The target was a secreted protein with this sequence: MGDIATRELISLADDEGNSVTVTVLGRHPQWNAGLDAAIAVRTPFVSGRVALVLSTPELECWADALNRLDTGEDVAWMDQGRGPAVRIQLSGERGCPEVVVEDESGSMVTVRVPLALPDGWIAAHQQRVRRVMAYWVPMLSAD

The starting design was a minibinder of 92 residues: GKEKLKVTLTLKGYEPVEVEIEVDVEKKNNLIDIIVDLGGKKDRVQVQVQIDKDKKKWKIGALRGNPPVVKEFDMKDISLKDALNDVLKELR

Modelled complex:
Amino acid sequence: MGDIATRELISLADDEGNSVTVTVLGRHPQWNAGLDAAIAVRTPFVSGRVALVLSTPELECWADALNRLDTGEDVAWMDQGRGPAVRIQLSGERGCPEVVVEDESGSMVTVRVPLALPDGWIAAHQQRVRRVMAYWVPMLSAD
Amino acid sequence: GKEKLKVTLTLKGYEPVEVEIEVDVEKKNNLIDIIVDLGGKKDRVQVQVQIDKDKKKWKIGALRGNPPVVKEFDMKDISLKDALNDVLKELR
Repeated sequence: MGDIATRELISLADDEGNSVTVTVLGRHPQWNAGLDAAIAVRTPFVSGRVALVLSTPELECWADALNRLDTGEDVAWMDQGRGPAVRIQLSGERGCPEVVVEDESGSMVTVRVPLALPDGWIAAHQQRVRRVMAYWVPMLSAD
Repeated sequence: GKEKLKVTLTLKGYEPVEVEIEVDVEKKNNLIDIIVDLGGKKDRVQVQVQIDKDKKKWKIGALRGNPPVVKEFDMKDISLKDALNDVLKELR
């Protein structure tokens, strides 16, 4: 049993009901190098959910993306291949971070969510990815 | 030991690409990350090879999007190389 800190890889939310989350649901039932996960977008206007599979390289790429965000770079995560992708632009159209979720291999829908994120959100997510990896990665490499 | 295998990656809409991967046949689990250049854009395929020597089975998965392609094979029926090629040609 993992707690919230080991399952919520990404939890980006403002105080107006907008959020983009990535939640680890458990190990993939057939591909034991992978975790079942979901991207959820919630706003007062629109909500949606996309399934994805994460392995150790994706978690490492997210950690690297957070380091780049910390230096002021915009990032794209999982933009190689055919699964869903997450992009983060630090200074979007409204002068706050903007999260873009792309479902190019499925619905072909793109959702763009401006989020007035609290100070320190990057460092908080750096700690979060370390906790998620510490819990799950050993399970993915066991045998 | 580690074995180097030449496999063919067939992605819909692209010419087949031959890649070389390394599988440690003494490990129960191998995760291999294949990066290919498709017309100037890098595309990524992840391959898992599970080797069950007790049951004499290959279980091979490949992920390029959702869902992964996963197949199981009896070692007496097919070589590892042919099993890999079988899975890799079903990617989208």

The binder laid its strands against a site made largely of target loops. One loop supplied His28, Gln30, Trp31, Asn32 and Ala33, and another ran from Met78 to Pro84. A target strand bearing Val53, and a helix bearing Pro57 and Glu58, also bordered the site.

All structures and changes in binding described here came from computation, not measurement. Each mutant was compared with the reference, meaning the best design up to that point.

## Mutant 1: Asp43Ala and Gly65Met

In the starting binder, Asp43 on strand 4 grazed target Gly81, and the loop residue Gly65 grazed Arg82 and Gly83. Replacing them with alanine and methionine was predicted to weaken binding, and neither change was kept. The mutant could not be placed reliably on the target, so no contacts were available to explain the loss.

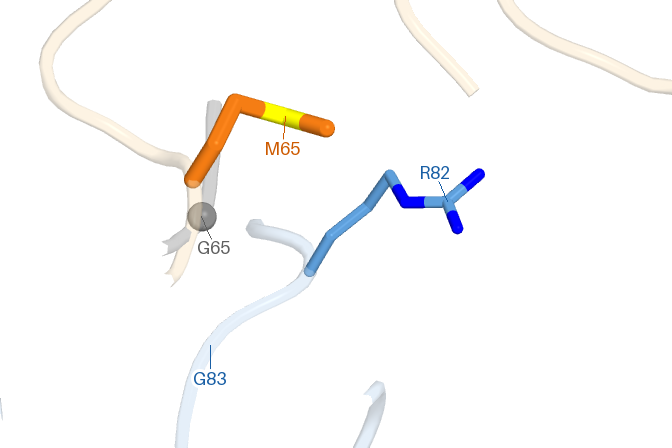
Gly65Met near target Arg82 and Gly83, with the old side chain in gray, the new one in orange and target residues in blue. The close-ups each come from a single predicted structure, whose polar contacts are dashed; a bond that most other predictions lack is treated as absent in the text.

## Mutant 2: Asp43Gln and Pro68Leu

Binder Asp43, beside target Gly81, became glutamine, while Pro68 on strand 6, which rested on His28 and Trp31, became leucine. The modelled interaction got stronger, and this mutant became the reference.

Leu68 kept both ring contacts and also reached target Val53, plausibly filling a hydrophobic patch more fully. Gln43 only brushed Gln80. The binder also shifted, its Arg44 trading a salt bridge with target Glu58 for one with Glu60, so the gain had several possible sources.

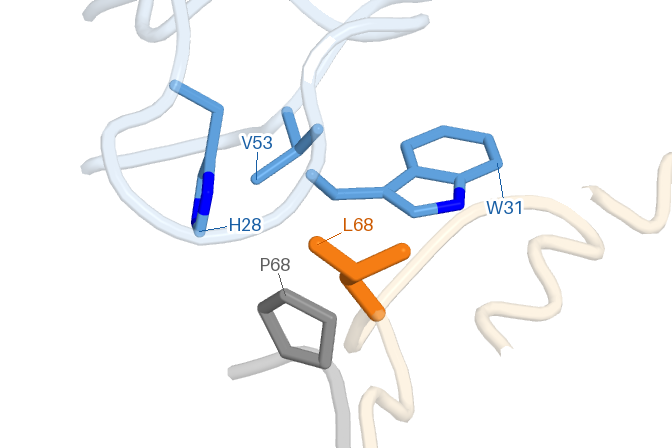
Pro68Leu with target His28, Trp31 and Val53.

## Mutant 3: Arg44Leu and Leu63Tyr

Binder Arg44 on strand 4 touched target Pro57 and paired with Glu60, while Leu63 on strand 5 lay against Trp31, Val53 and Glu58. With leucine and tyrosine in their places, predicted binding was about the same, and the reference stood. Leu44 retained only Pro57, whereas Tyr63 added a hydrogen bond to the Val53 backbone. Gains and losses may have cancelled.

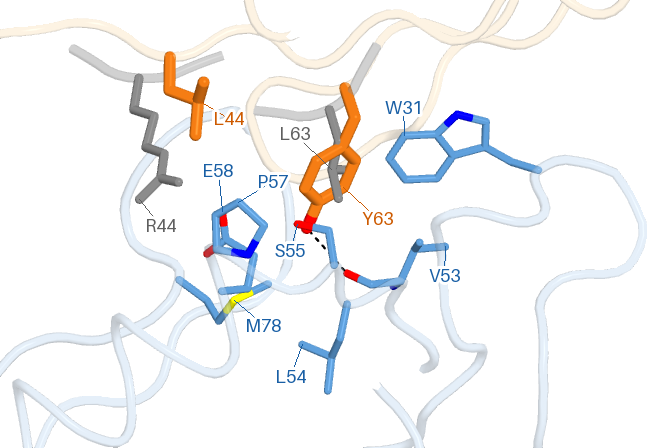
Leu63Tyr and Arg44Leu with target Trp31, Val53, Ser55, Pro57 and Glu58.

## Mutant 4: Gln46Val

Gln46, on binder strand 4, formed a hydrogen bond with target Ser55 and touched Pro57. The valine mutant was predicted to bind far more tightly and was carried forward.

Val46 gave up the hydrogen bond but stayed on Pro57, where binder Leu31 and Asp33 now joined it. Binder Arg44 left Pro57 and Glu60 to make a main-chain hydrogen bond with Gln80. Valine is compact, nonpolar and well suited to strands, and it probably let the sheet settle against the proline ring.

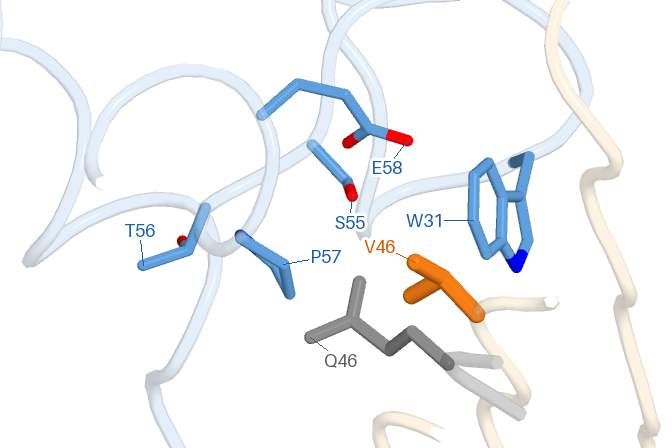
Gln46Val with target Trp31, Ser55 and Pro57.

## Mutant 5: Arg44Gln

Binder Arg44 now made hydrogen bonds to target Gln80 through both backbone and side chain. Glutamine here was predicted to impair binding severely and was rejected. Gln44 lay on Pro57 instead, and binder Leu31 and Asp33 lost their contacts with that ring. Arginine had been replaceable in mutant 3, so its importance seemed to depend on its new attachment to Gln80.

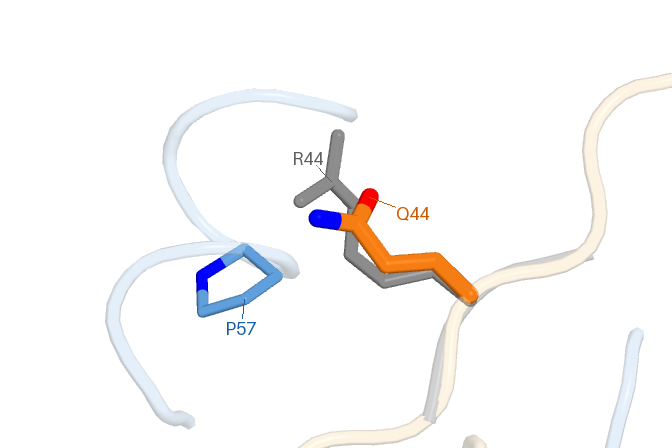
Arg44Gln near target Pro57, with the old binder laid onto the new pose.

## Mutant 6: Lys59Gln

Lys59, on binder strand 5, made only glancing contact with target Gln30. Its replacement by glutamine left the modelled interaction essentially unchanged and was not kept. Gln59 found no lasting partner, suggesting that the position contributed little.

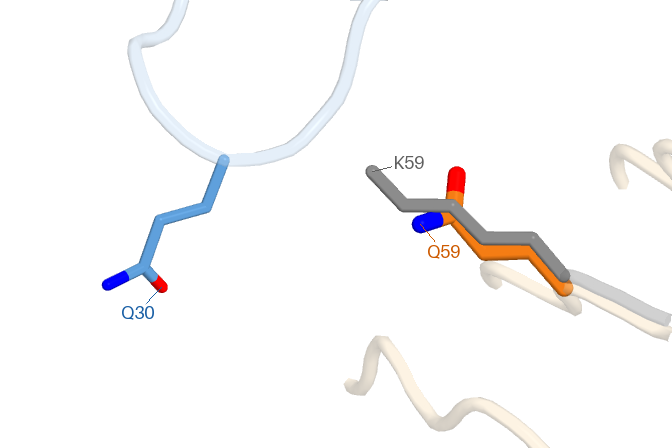
Lys59Gln beside target Gln30.

## Mutant 7: Leu63Glu

Glutamate replaced binder Leu63, which sat against target Trp31 and Val53. Predicted binding hardly moved, and leucine stayed. Glu63 preserved both contacts and formed a hydrogen bond with Ser55, but its carboxylate came close to that of target Glu58. Repulsion may have offset the added bond.

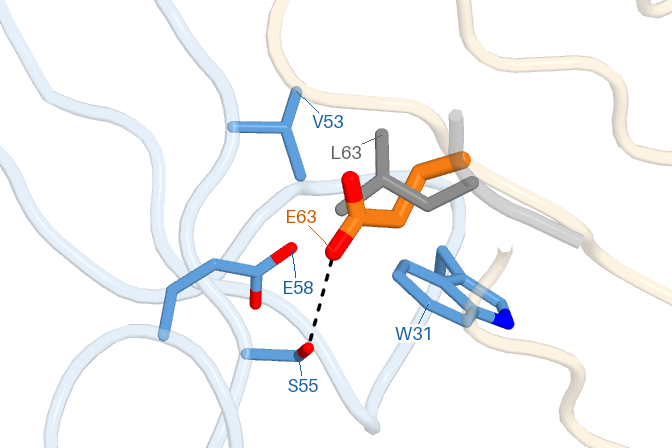
Leu63Glu with target Trp31, Val53, Ser55 and Glu58.

## Mutant 8: Gly65Gln

Binder Gly65, lightly touching target Val53 and Arg82, was changed to glutamine. The modelled interaction got weaker, so glycine was retained.

Gln65 bonded to the Val53 backbone and leaned on Met78, but binder Pro67 lost its contact with Arg82. Glycine permits backbone angles that other residues disfavor, and the loop may have needed that freedom more than additional contacts.

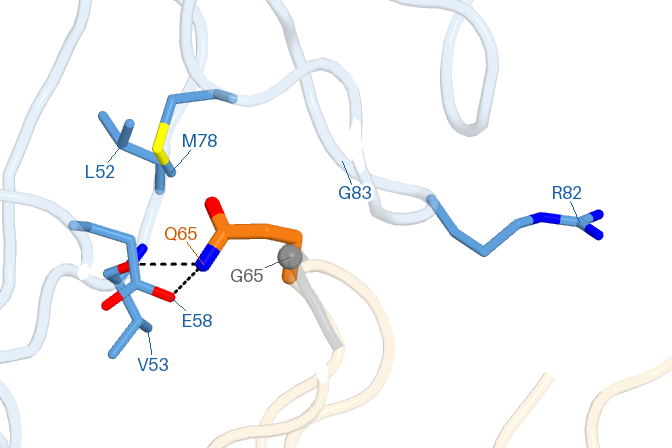
Gly65Gln with target Val53, Met78 and Arg82.

## Mutant 9: Gly61Arg and Leu68Phe

Gly61 on binder strand 5 skimmed target Trp31, and Leu68 lay against His28 and Trp31. Introducing arginine and phenylalanine was predicted to weaken binding greatly, and both were discarded.

Arg61 bonded to the Gln30 backbone and touched Trp31, while Phe68 contacted His28, Gln30 and Trp31. Binder Val70 lost its hold on Trp31. The larger side chains may have crowded the tryptophan, although their separate effects were unknown.

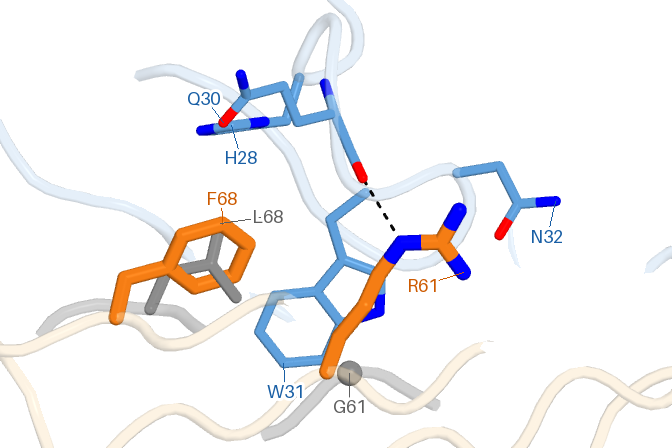
Leu68Phe and Gly61Arg with target His28, Gln30, Trp31 and Asn32.

## Mutant 10: Lys12Phe and Leu38Ala

Lys12, in a binder loop, held its positive charge near target Arg82, whereas Leu38 on strand 3 had no consistent partner. Phenylalanine and alanine at these positions made no appreciable difference to predicted binding and were not adopted. Phe12 lay against Arg82 and Ala38 remained out of contact. Removing the like charge brought no evident benefit in this pair.

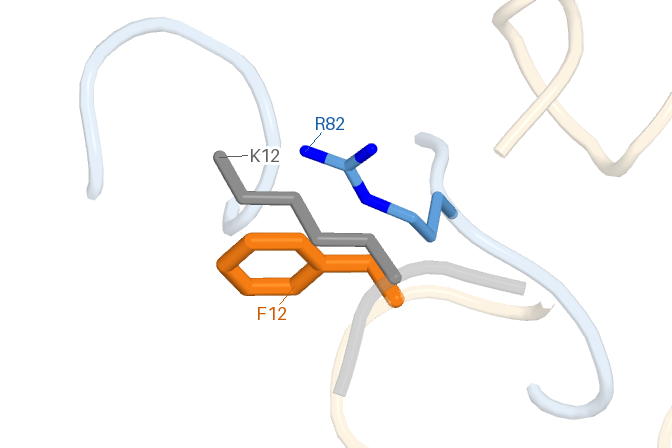
Lys12Phe beside target Arg82.

## Mutant 11: Arg64Trp

Binder Arg64, on strand 5, lay against target Arg82 and shared a backbone hydrogen bond with it, bringing two positive charges together. Tryptophan was predicted to improve binding and entered the reference.

Trp64 kept the backbone bond and covered both Gly81 and Arg82, while binder Asn66 gained a hydrogen bond to the Ala51 backbone. The indole probably helped by relieving repulsion and offering the target loop a broad, flat surface.

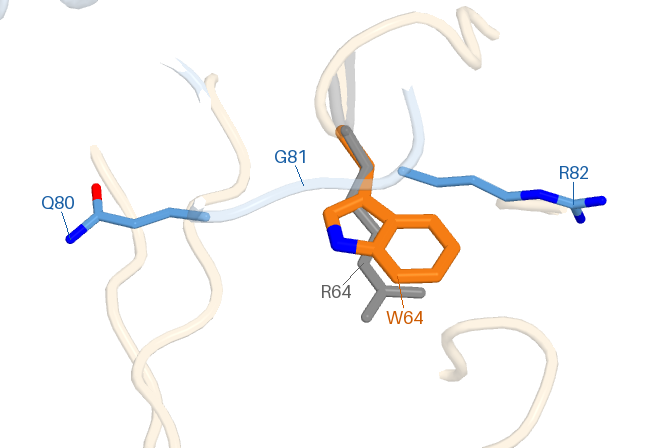
Arg64Trp with target Gln80, Gly81 and Arg82.

## Mutant 12: Gly65Thr and Leu68His

Threonine replaced binder Gly65, which brushed target Val53, Gly81 and Arg82, and histidine replaced Leu68, the partner of His28 and Trp31. This mutant was predicted to bind far more weakly and was set aside.

His68 formed a hydrogen bond with His28 but lost Trp31. Thr65 pressed on Gly83, and binder Asn66 lost both that contact and its backbone bond to Arg82. Either the disturbed loop or the poorer hydrophobic packing could have been responsible.

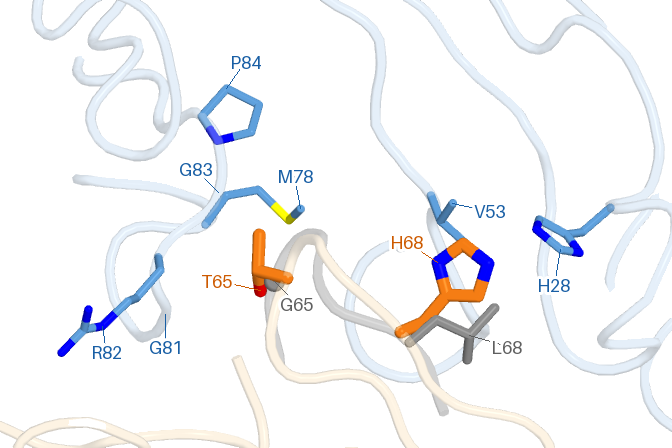
Gly65Thr and Leu68His with target His28, Val53, Arg82 and Gly83.

## Mutant 13: Pro67Phe

Pro67, on binder strand 6, rested on target Arg82. With phenylalanine there, the modelled interaction was about as strong, and the reference was unchanged. Phe67 met the same arginine, so the larger ring apparently added little, and binder Trp64 lost its backbone bond to that residue.

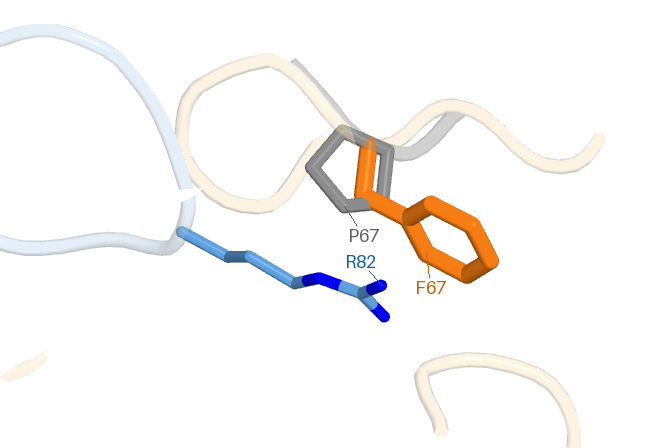
Pro67Phe beside target Arg82.

## Mutant 14: Leu68Asn

Binder Leu68, still against target His28 and Trp31, was changed to asparagine on its own. The modelled interaction got much weaker, and leucine remained.

Asn68 touched only Trp31, and nearby binder Asn66 and Pro67 lost their packing against Gly83 and Arg82, respectively. Asparagine resembles leucine in shape but is smaller and polar, which suggested that this patch needed a hydrocarbon surface.

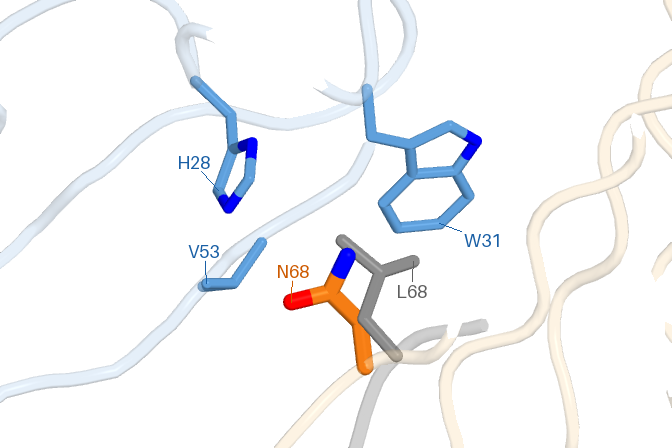
Leu68Asn with target His28, Trp31 and Val53.

## Mutant 15: Lys12Ala and Arg92Asp

Binder Lys12 lay near target Arg82, and the terminal Arg92 bonded to it through its own backbone. Replacement with alanine and aspartate was predicted to be neutral, and neither was kept. The backbone of Ala12 now bonded to Arg82, while Asp92 made no stable contact. A more favorable net charge thus produced no salt bridge.

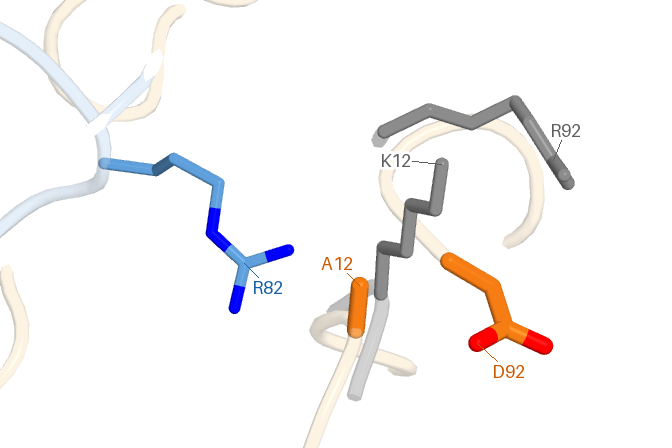
Lys12Ala and Arg92Asp with target Arg82.

## Mutant 16: Gln50Glu and Pro67Val

Gln50 on binder strand 4, just within reach of target Asn32, became glutamate, and Pro67, against Arg82, became valine. Together they were predicted to strengthen binding, and both were carried forward.

Glu50 formed a hydrogen bond with Asn32, and Val67 kept the Arg82 contact. A carboxylate readily accepts hydrogen bonds from an amide, making the new bond a plausible cause, but neither replacement was tested alone.

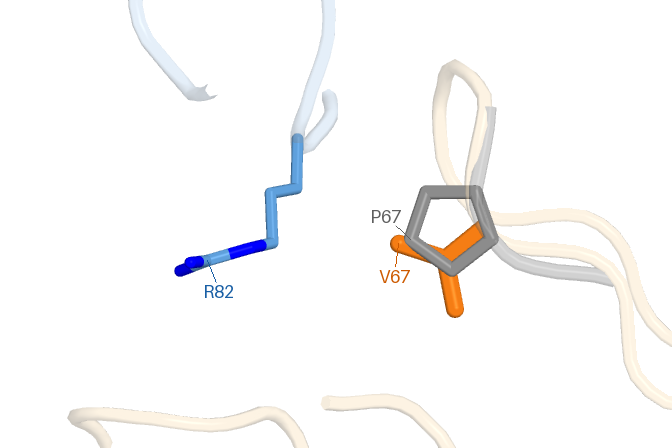
Pro67Val beside target Arg82.

## Mutant 17: Gln43Asp

Binder Gln43, at the fringe of target Gln80 and Gly81, was returned to aspartate. The reversal was predicted to impair binding, so glutamine stayed. Asp43 rested against Gln80, a contact that did not itself explain the loss. Its negative charge may have been unfavorable near target Asp79.

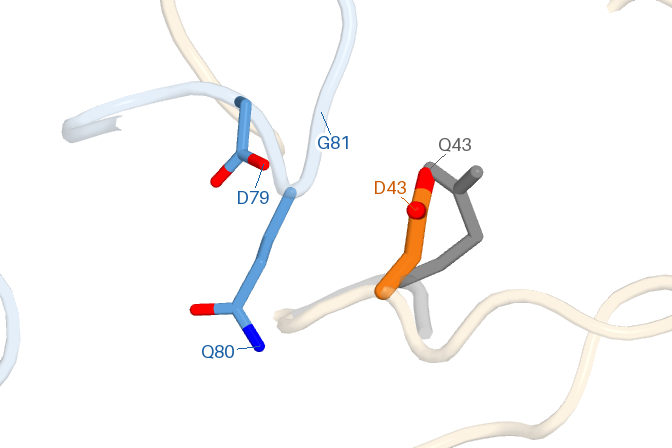
Gln43Asp with target Asp79, Gln80 and Gly81.

## What the target wants from a binder

The best design was mutant 16: GKEKLKVTLTLKGYEPVEVEIEVDVEKKNNLIDIIVDLGGKKQRVVVQVEIDKDKKKWKIGALWGNVLVVKEFDMKDISLKDALNDVLKELR

It carried Asp43Gln, Gln46Val, Gln50Glu, Arg64Trp, Pro67Val and Pro68Leu. Its interface was modelled with confidence, and it was predicted to bind far more tightly than the start.

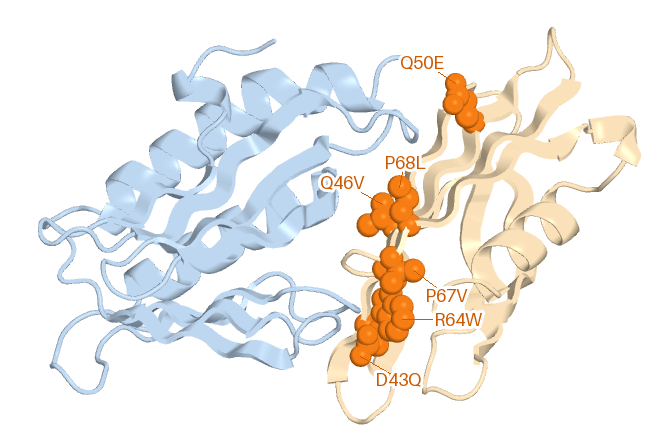
The final complex, with the target in pale blue, the binder in pale orange and side chains that differ from the start as orange spheres.

The predictions favored aliphatic side chains at two binder positions: valine at 46 against target Pro57, and leucine at 68 against His28 and Trp31. Along the target loop bearing Gln80 and Arg82, they favored a hydrogen-bonding arginine at 44, tryptophan over arginine at 64, and neutral glutamine over aspartate at 43. Binder Gln48 and Asn66 supplied further hydrogen bonds but were never varied, and Glu50 and Val67 were favored as a pair. Positions 12, 59 and 63 tolerated the replacements tried.

The predictions argued against a polar residue at 68, a side chain in place of Gly65, added bulk at 61 and 68 together, and the loss of Arg44 once it had engaged target Gln80. Several disfavored mutants gained a hydrogen bond, so a new polar contact seemed to be a poor exchange for established packing.